# Mutating a minibinder against an Enterobacteriaceae Hpt domain-containing protein

Target (possibly one domain of the full protein): MSETSRAAFDEKRLAVLAQGNRSLMLTALRDAQRENRRDLEAARVAAREENYPSVKHHIHRLNGTAQLLGANELVNIAQRLEDRLPDAISTTELINVLDQIESSLNKLEQSIECFQS

Starting minibinder, 94 residues: SSKESRKKILKAIKKLIKKIKKEIKKADSEKQKELKELLELFEEIAKIIDYHYRIAVKFALNLVENGRDLDTEPLKEALQALAELVEEEIKKEE

Predicted starting complex, target first:
Amino acid sequence: MSETSRAAFDEKRLAVLAQGNRSLMLTALRDAQRENRRDLEAARVAAREENYPSVKHHIHRLNGTAQLLGANELVNIAQRLEDRLPDAISTTELINVLDQIESSLNKLEQSIECFQS
Amino acid sequence: SSKESRKKILKAIKKLIKKIKKEIKKADSEKQKELKELLELFEEIAKIIDYHYRIAVKFALNLVENGRDLDTEPLKEALQALAELVEEEIKKEE
């Protein structure tokens, strides 16, 4: 019994969009991870500059990318953070949530590597 | 990629969607199933193109290649026109 709930992304959704083209699915996953990593880094830079509207902008983009992949853990974390910005209560809490996003991206990367093999 | 490329491609996709809807009205039940699936996929691509242009155009090109099996000349022309537009706009970004 194979369940997609153990994967960090929605393989069935991507397969529909790609019409079963596995190479295209991998390309989309890799492109999405590159964009997610870029948005996370930009969010960290913006956080250090106390530019909370810019943090929100990058989290919004990351949330949209996560929704495309059906990466539900990442969507939940990003959506909750996005809803609290730009009025973040503390820098410590913001950094902690950005670390949670990074951890979720690492899990997603491992799922992509398993899909590739 | 530029906002102009996204607008051009989205407009072409919306035009293609309208043509698919017209062909669904003419089609028998078996052809309708094929066209409705194609319609749903292009509608999904249209939703993501503003956020994920590079991924969306790759999905669109792949879908055009699969959609060329349809035996409907007006759609074949529109699918080919979309493919040519996408390829032209990708070249501008290189």

The site on the target is mostly helical. L14, V16, L17, A18, L24, A28, A32 and L68 supply hydrophobic surface, alongside the charged R13, D31 and E35. A loop presents the amides of Q19 and N21, while G64, T65 and Q67 lie on the same helix as L68. The binder faces this site with helices 2 and 3 and the loop between them.

All structures and binding effects here are computed, not measured. Each variant is made from, and compared with, the current lead, meaning the best design so far.

## 1. L63A

Binder L63, on helix 3, rests against target Q19. Trimming it to alanine gives a better predicted binder, which becomes the current lead. A63 only grazes Q19, binder N66 gains a hydrogen bond to that glutamine, and binder L41 leaves target V16. Removing bulk may let the Q19 amide reach a polar partner.

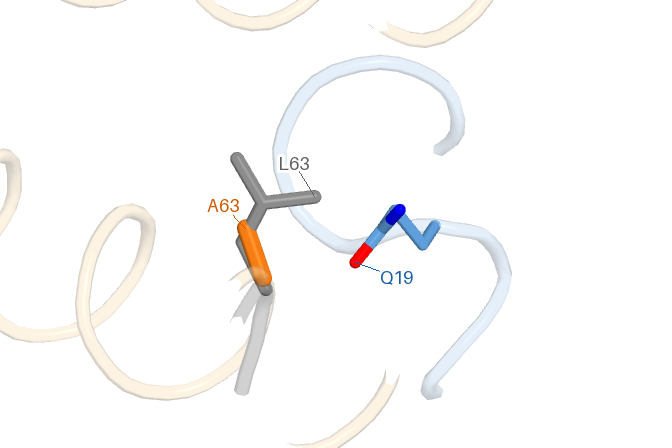
L63A beside target Q19, with the old side chain in gray, the new one in orange and the target residue in blue. Here and below, any dashes link polar atoms that lie close in one sampled model; the text goes by what most predictions agree on, which may be fewer bonds.

## 2. E44L + Y51F

On binder helix 2, E44 forms a salt bridge with target R13 and touches L17, while Y51 lies against target G64. The double mutant is predicted to bind worse and is dropped. L44 contacts target L17 and L68, and F51 moves to target H60 and R61. New hydrogen bonds form with target R61, Q67 and Q19, but perhaps do not make up for the lost salt bridge. Either mutation could be responsible.

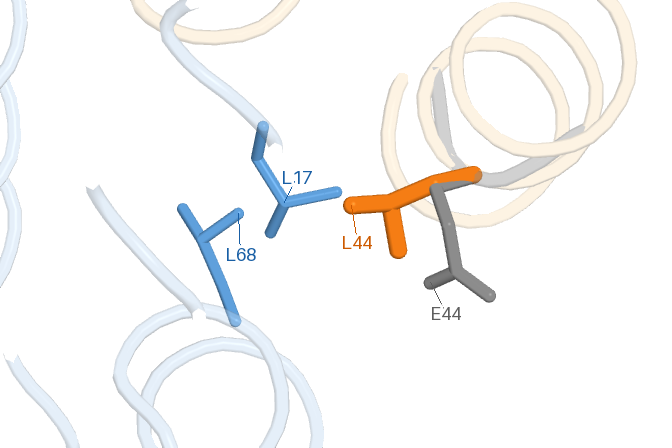
E44L with target L17 and L68, the old binder superimposed on the new pose.

## 3. N66S

Binder N66, on helix 3, touches target Q19 and hydrogen-bonds to it. Serine here is predicted to be deleterious, so asparagine stays. S66 keeps the contact but loses the hydrogen bond, probably because its side chain is too short.

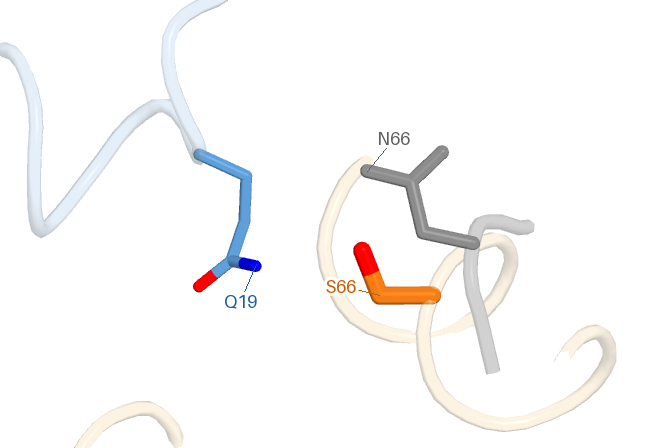
N66S next to target Q19.

## 4. L41A

Binder L41, on helix 2, sits against target L17 and Q19. With alanine, the design is expected to be a much stronger binder and takes over as the current lead. A41 retains only Q19, and binder H52 and I55 lose contact with target T65 and D31, respectively. These losses do not explain the gain, though leucine may have been crowding the Q19 loop.

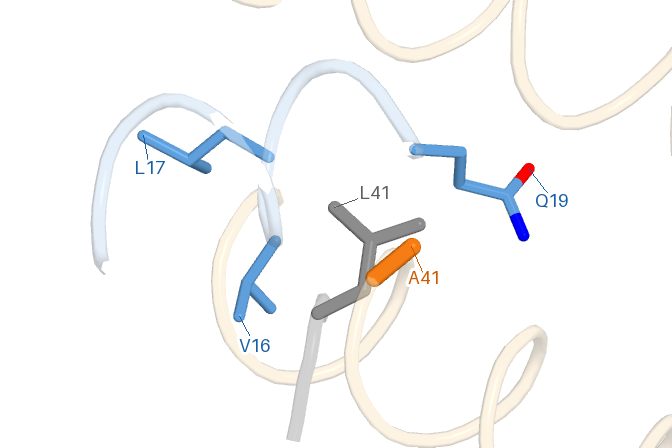
L41A with target V16, L17 and Q19.

## 5. E40K

Binder E40, on helix 2, makes only glancing contact with target V16. Reversing its charge is predicted to be neutral, and the current lead is unchanged. K40 is just as peripheral, which suggests that charge matters little here.

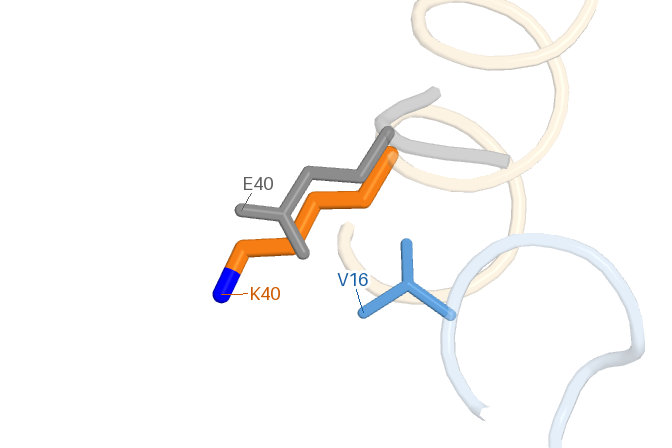
E40K near target V16.

## 6. N66L

Leucine replaces binder N66, a hydrogen-bond partner of target Q19. The result is a poorer predicted binder and is set aside. L66 still touches Q19 but cannot hydrogen-bond through its side chain, although a backbone hydrogen bond appears between binder E37 and Q19. Together with N66S, this suggests that the position needs both polarity and reach.

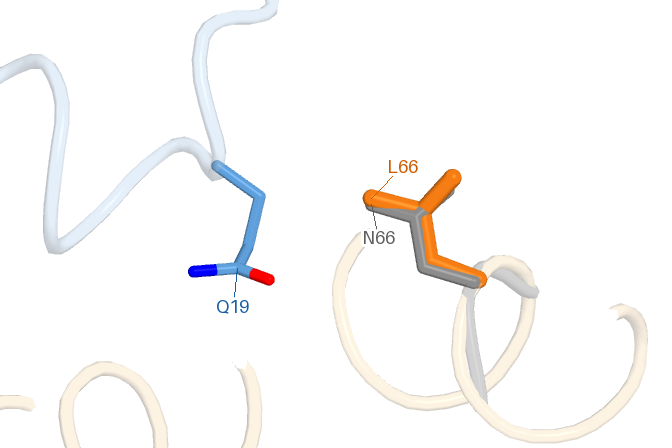
N66L alongside target Q19.

## 7. L38N + V86A

Binder L38, on helix 2, just brushes target Q19, and binder V86, on helix 4, has no consistent target contact. By the model, this variant is more likely to bind, and both mutations carry forward. N38 now lies against Q19 and hydrogen-bonds to it. Elsewhere, binder I55 reaches target A32, binder E94 forms a salt bridge with target R38, and binder R54 approaches the like-charged target R61. Pairing amide with amide is a plausible source of the gain, but a contribution from V86A cannot be excluded.

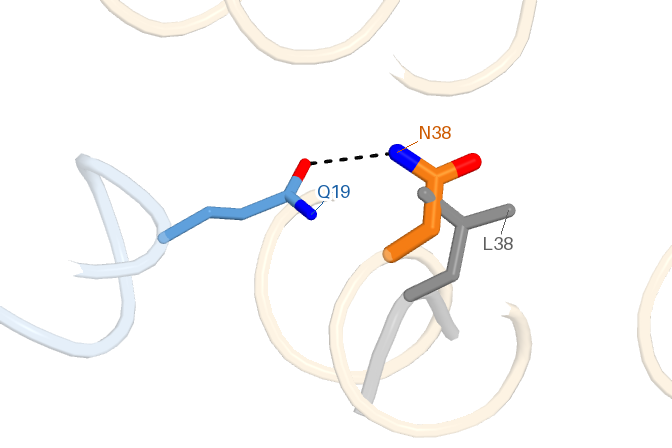
L38N with target Q19.

## 8. I45T

Binder I45, on helix 2, lightly touches target L17. The threonine variant is predicted to bind far worse and is discarded. The model cannot place it reliably, so there are no new contacts to read. A smaller, more polar residue may weaken the hydrophobic packing that supports the binding face.

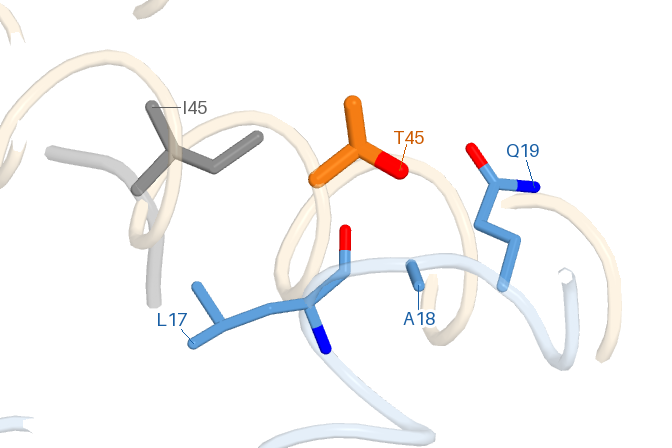
I45T overlaid on the earlier design's pose, with target L17, A18 and Q19.

## 9. E37R + A41E + F59L

On binder helix 2, E37 skims target Q19 and A41 rests against it. On helix 3, F59 nestles among target L17, A18, L24 and A28. The triple mutant is a much poorer predicted binder, with no dependable binding geometry, and is not kept. Glutamate may crowd position 41, and leucine may underfill the hydrophobic space that the phenyl ring occupies, but the three effects cannot be separated.

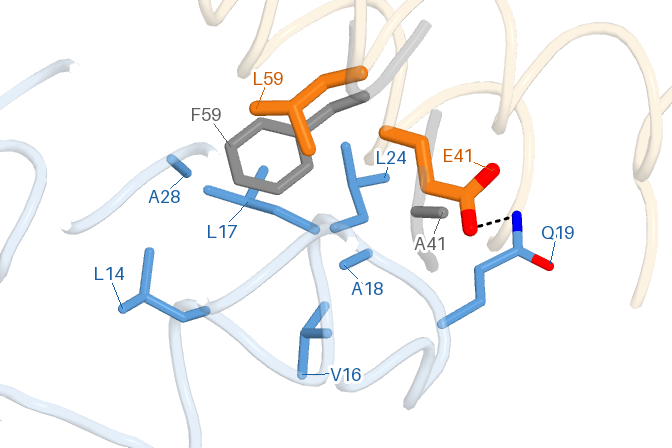
F59L and A41E with target residues including L17, A18, Q19, L24 and A28.

## 10. A41L

Binder A41, in contact with target Q19, reverts to leucine. This is predicted to be strongly deleterious, so alanine remains. L41 regains target L17, but binder N38 loses both its packing and its hydrogen bond with Q19, and binder E44 loses L17. In agreement with variant 4, a large side chain here seems to obstruct its neighbors even as it adds contact of its own.

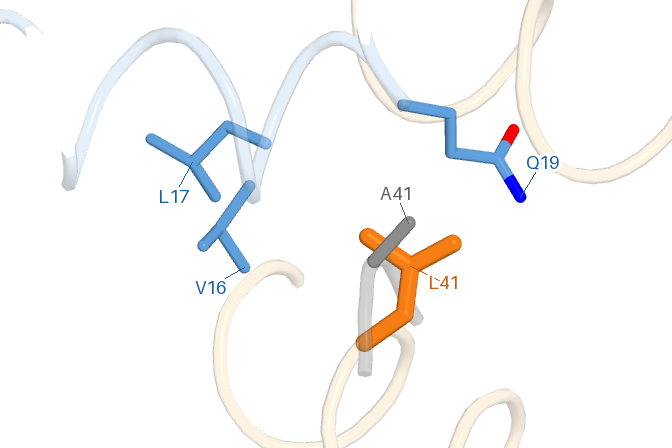
A41L against target V16, L17 and Q19.

## 11. I45W

Tryptophan takes the place of binder I45, at the fringe of target L17. The model rates this variant far less likely to bind and finds no trustworthy placement for it, so the current lead stands. Given the threonine result, the position probably needs a medium-sized hydrophobic side chain. Its faint target contact alone does not explain such sensitivity.

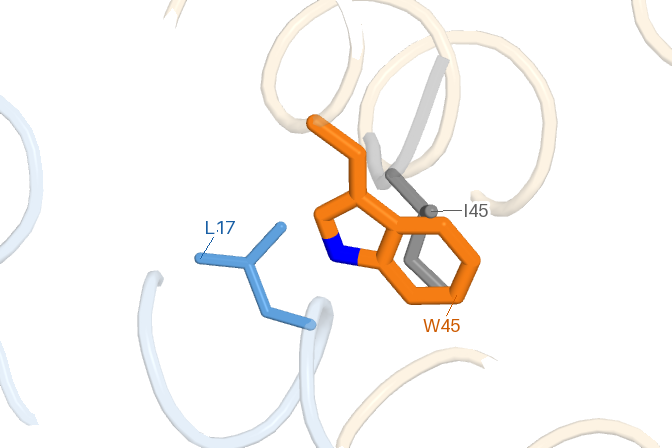
I45W beside target L17.

## 12. E40L + F59A + N62D

Binder E40 grazes target V16, and binder F59 covers target L17, A18, L24 and A28. Binder N62, on helix 3, touches target L24 and hydrogen-bonds to N21 and the A18 backbone. The combination is expected to be a much weaker binder and is rejected. Its position on the target is uncertain. Alanine removes the aromatic ring and aspartate lacks asparagine's hydrogen-bond donor, so either could be costly, though none of the three mutations is tested alone.

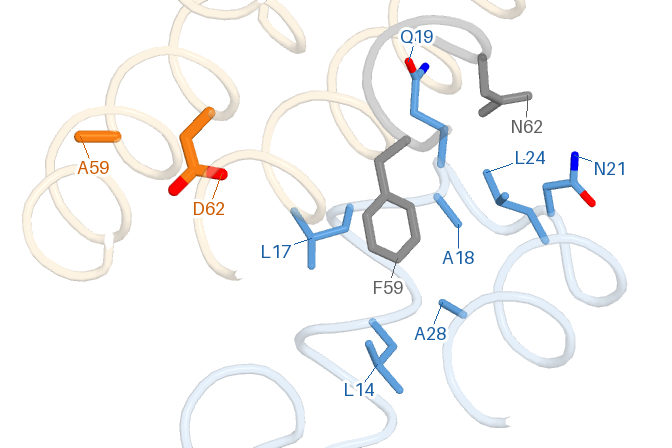
F59A and N62D overlaid on the earlier design's pose, with target residues including L17, A18, N21, L24 and A28.

## 13. E40K + H52N + A78D

Binder E40 sits at the margin of target V16, and binder A78, on helix 4, makes no stable target contact. H52, in the binder loop, touches target G64 and L68 and hydrogen-bonds to the G64 backbone. This variant is predicted to bind better, and all three mutations enter the current lead.

N52 hydrogen-bonds to target E35 and T65. Binder Y51 gains a hydrogen bond to target Q67, and binder E44 and I45 settle against target R13 and L17, respectively. Binder R54 is no longer near target R61, while binder I55 loses target A28 and binder E94 loses its salt bridge. Since E40K was neutral on an earlier lead, the polar contacts around N52 are a likely explanation, but H52N is not separated from A78D.

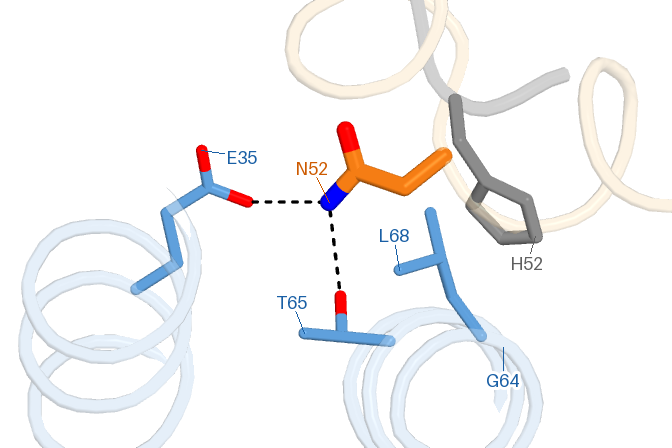
H52N with target E35, G64, T65 and L68.

## 14. N38D + I55V + A63I

Binder N38 hydrogen-bonds to target Q19, which binder A63 scarcely reaches. I55, on binder helix 3, contacts target D31, A32 and L68. Together the mutations are predicted to be highly deleterious, and none is retained. D38 loses the Q19 hydrogen bond, V55 trades A32 and L68 for target A28, and I63 only skims target L17 and Q19. Binder N62 also loses its bond to target N21. Weaker loop contacts, reduced packing and renewed bulk at position 63 could all contribute.

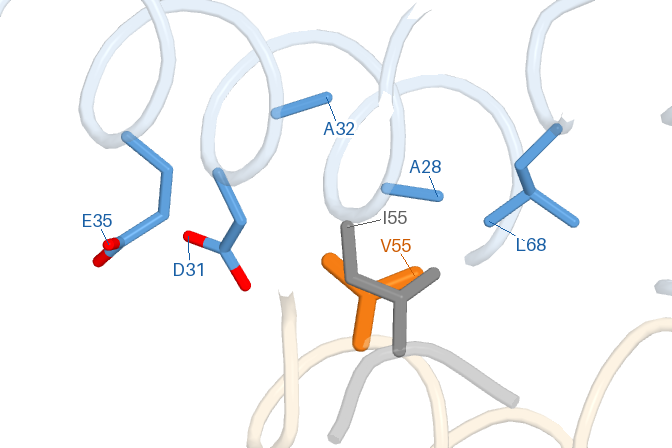
I55V with target A28, D31, A32, E35 and L68.

## 15. N62M

Binder N62 hydrogen-bonds to target N21 and the A18 backbone while leaning on L24. Methionine makes this a far poorer predicted binder, so N62 stays. M62 lies against target L17, A18, L24 and A28, and the binder shifts. It picks up contacts at target V16, H60 and G64, but the N38 hydrogen bond and A41 contact with target Q19 disappear, as does E44 packing with target R13. Asparagine's directional hydrogen bonds probably hold the binder in register in a way that hydrophobic contact does not.

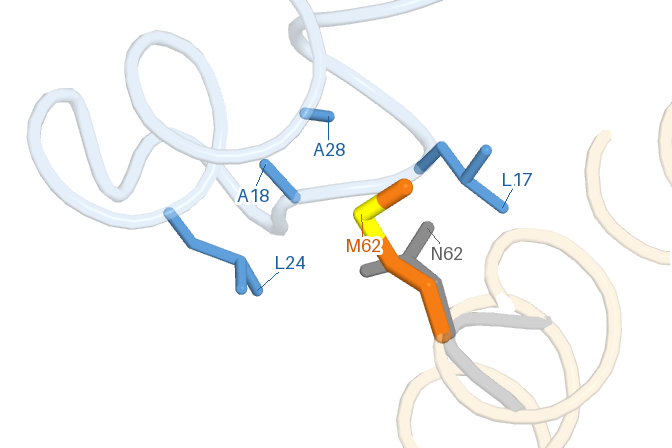
N62M with target L17, A18, L24 and A28, the old binder superimposed on the new pose.

## 16. R54Y

In the current lead, binder R54 on helix 3 forms a salt bridge with target E35. The tyrosine variant is expected to be a weaker binder and is not adopted. Y54 finds no lasting target contact. Binder K40 and N52 gain contact with target V16 and L68, respectively, while binder E44 and I45 lose packing along target R13, V16 and L17. The missing charge pair is the simplest explanation.

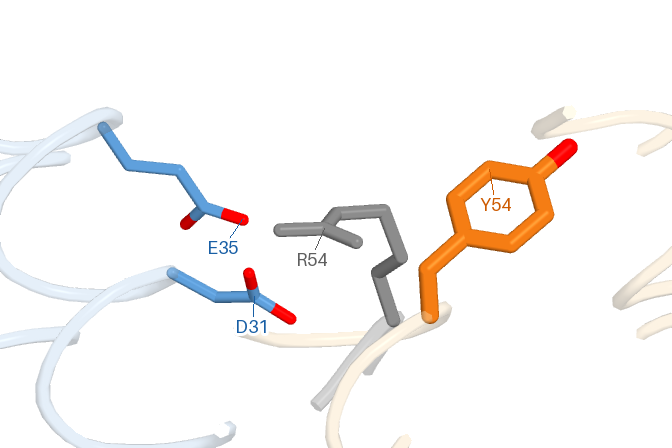
R54Y near target D31 and E35.

## The final design and what the target favors

The best design is variant 13, which carries L38N + E40K + L41A + H52N + L63A + A78D + V86A. It is predicted to bind far better than the starting minibinder, and its interface is modelled with confidence.

Final sequence: SSKESRKKILKAIKKLIKKIKKEIKKADSEKQKELKENLKAFEEIAKIIDYNYRIAVKFALNAVENGRDLDTEPLKEDLQALAELAEEEIKKEE

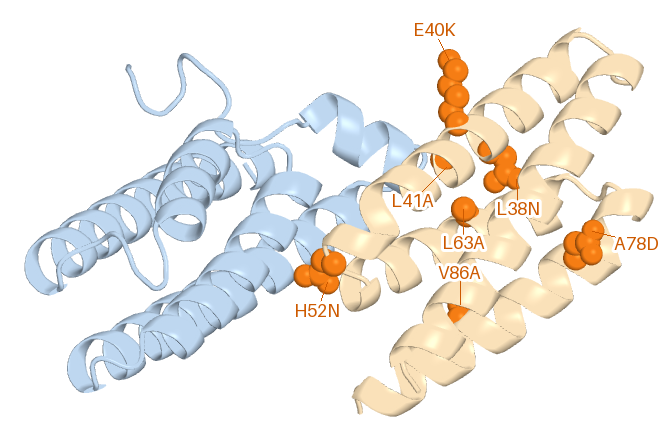
The whole final complex, with the target in pale blue, the binder in pale orange and side chains that differ from the start as orange spheres.

The predictions favor a hydrophobic center with well-fitted side chains. Binder F59 covers target L17, A18, L24 and A28, binder I48 spans target L17 and L68, and binder I55 meets target A32 and L68. Support for these three comes from contacts or combined mutations only. At binder position 45, single mutations clearly favor isoleucine over both threonine and tryptophan.

Around the target's Q19 and N21 loop, the predictions favor amides and room to accommodate them: asparagine at binder positions 38, 62 and 66, and alanine at 41 and 63. Elsewhere, the preferred design uses matched polar partners. Binder E44, R54 and K58 pair with target R13, E35 and D31, respectively, while binder N52 hydrogen-bonds to target E35 and T65, and binder Y51 to target Q67.

By the model, the things to avoid are bulk at binder positions 41 and 63, a poor fit at 45, and swapping a hydrogen bond or salt bridge for a hydrophobic side chain, even when that adds contact.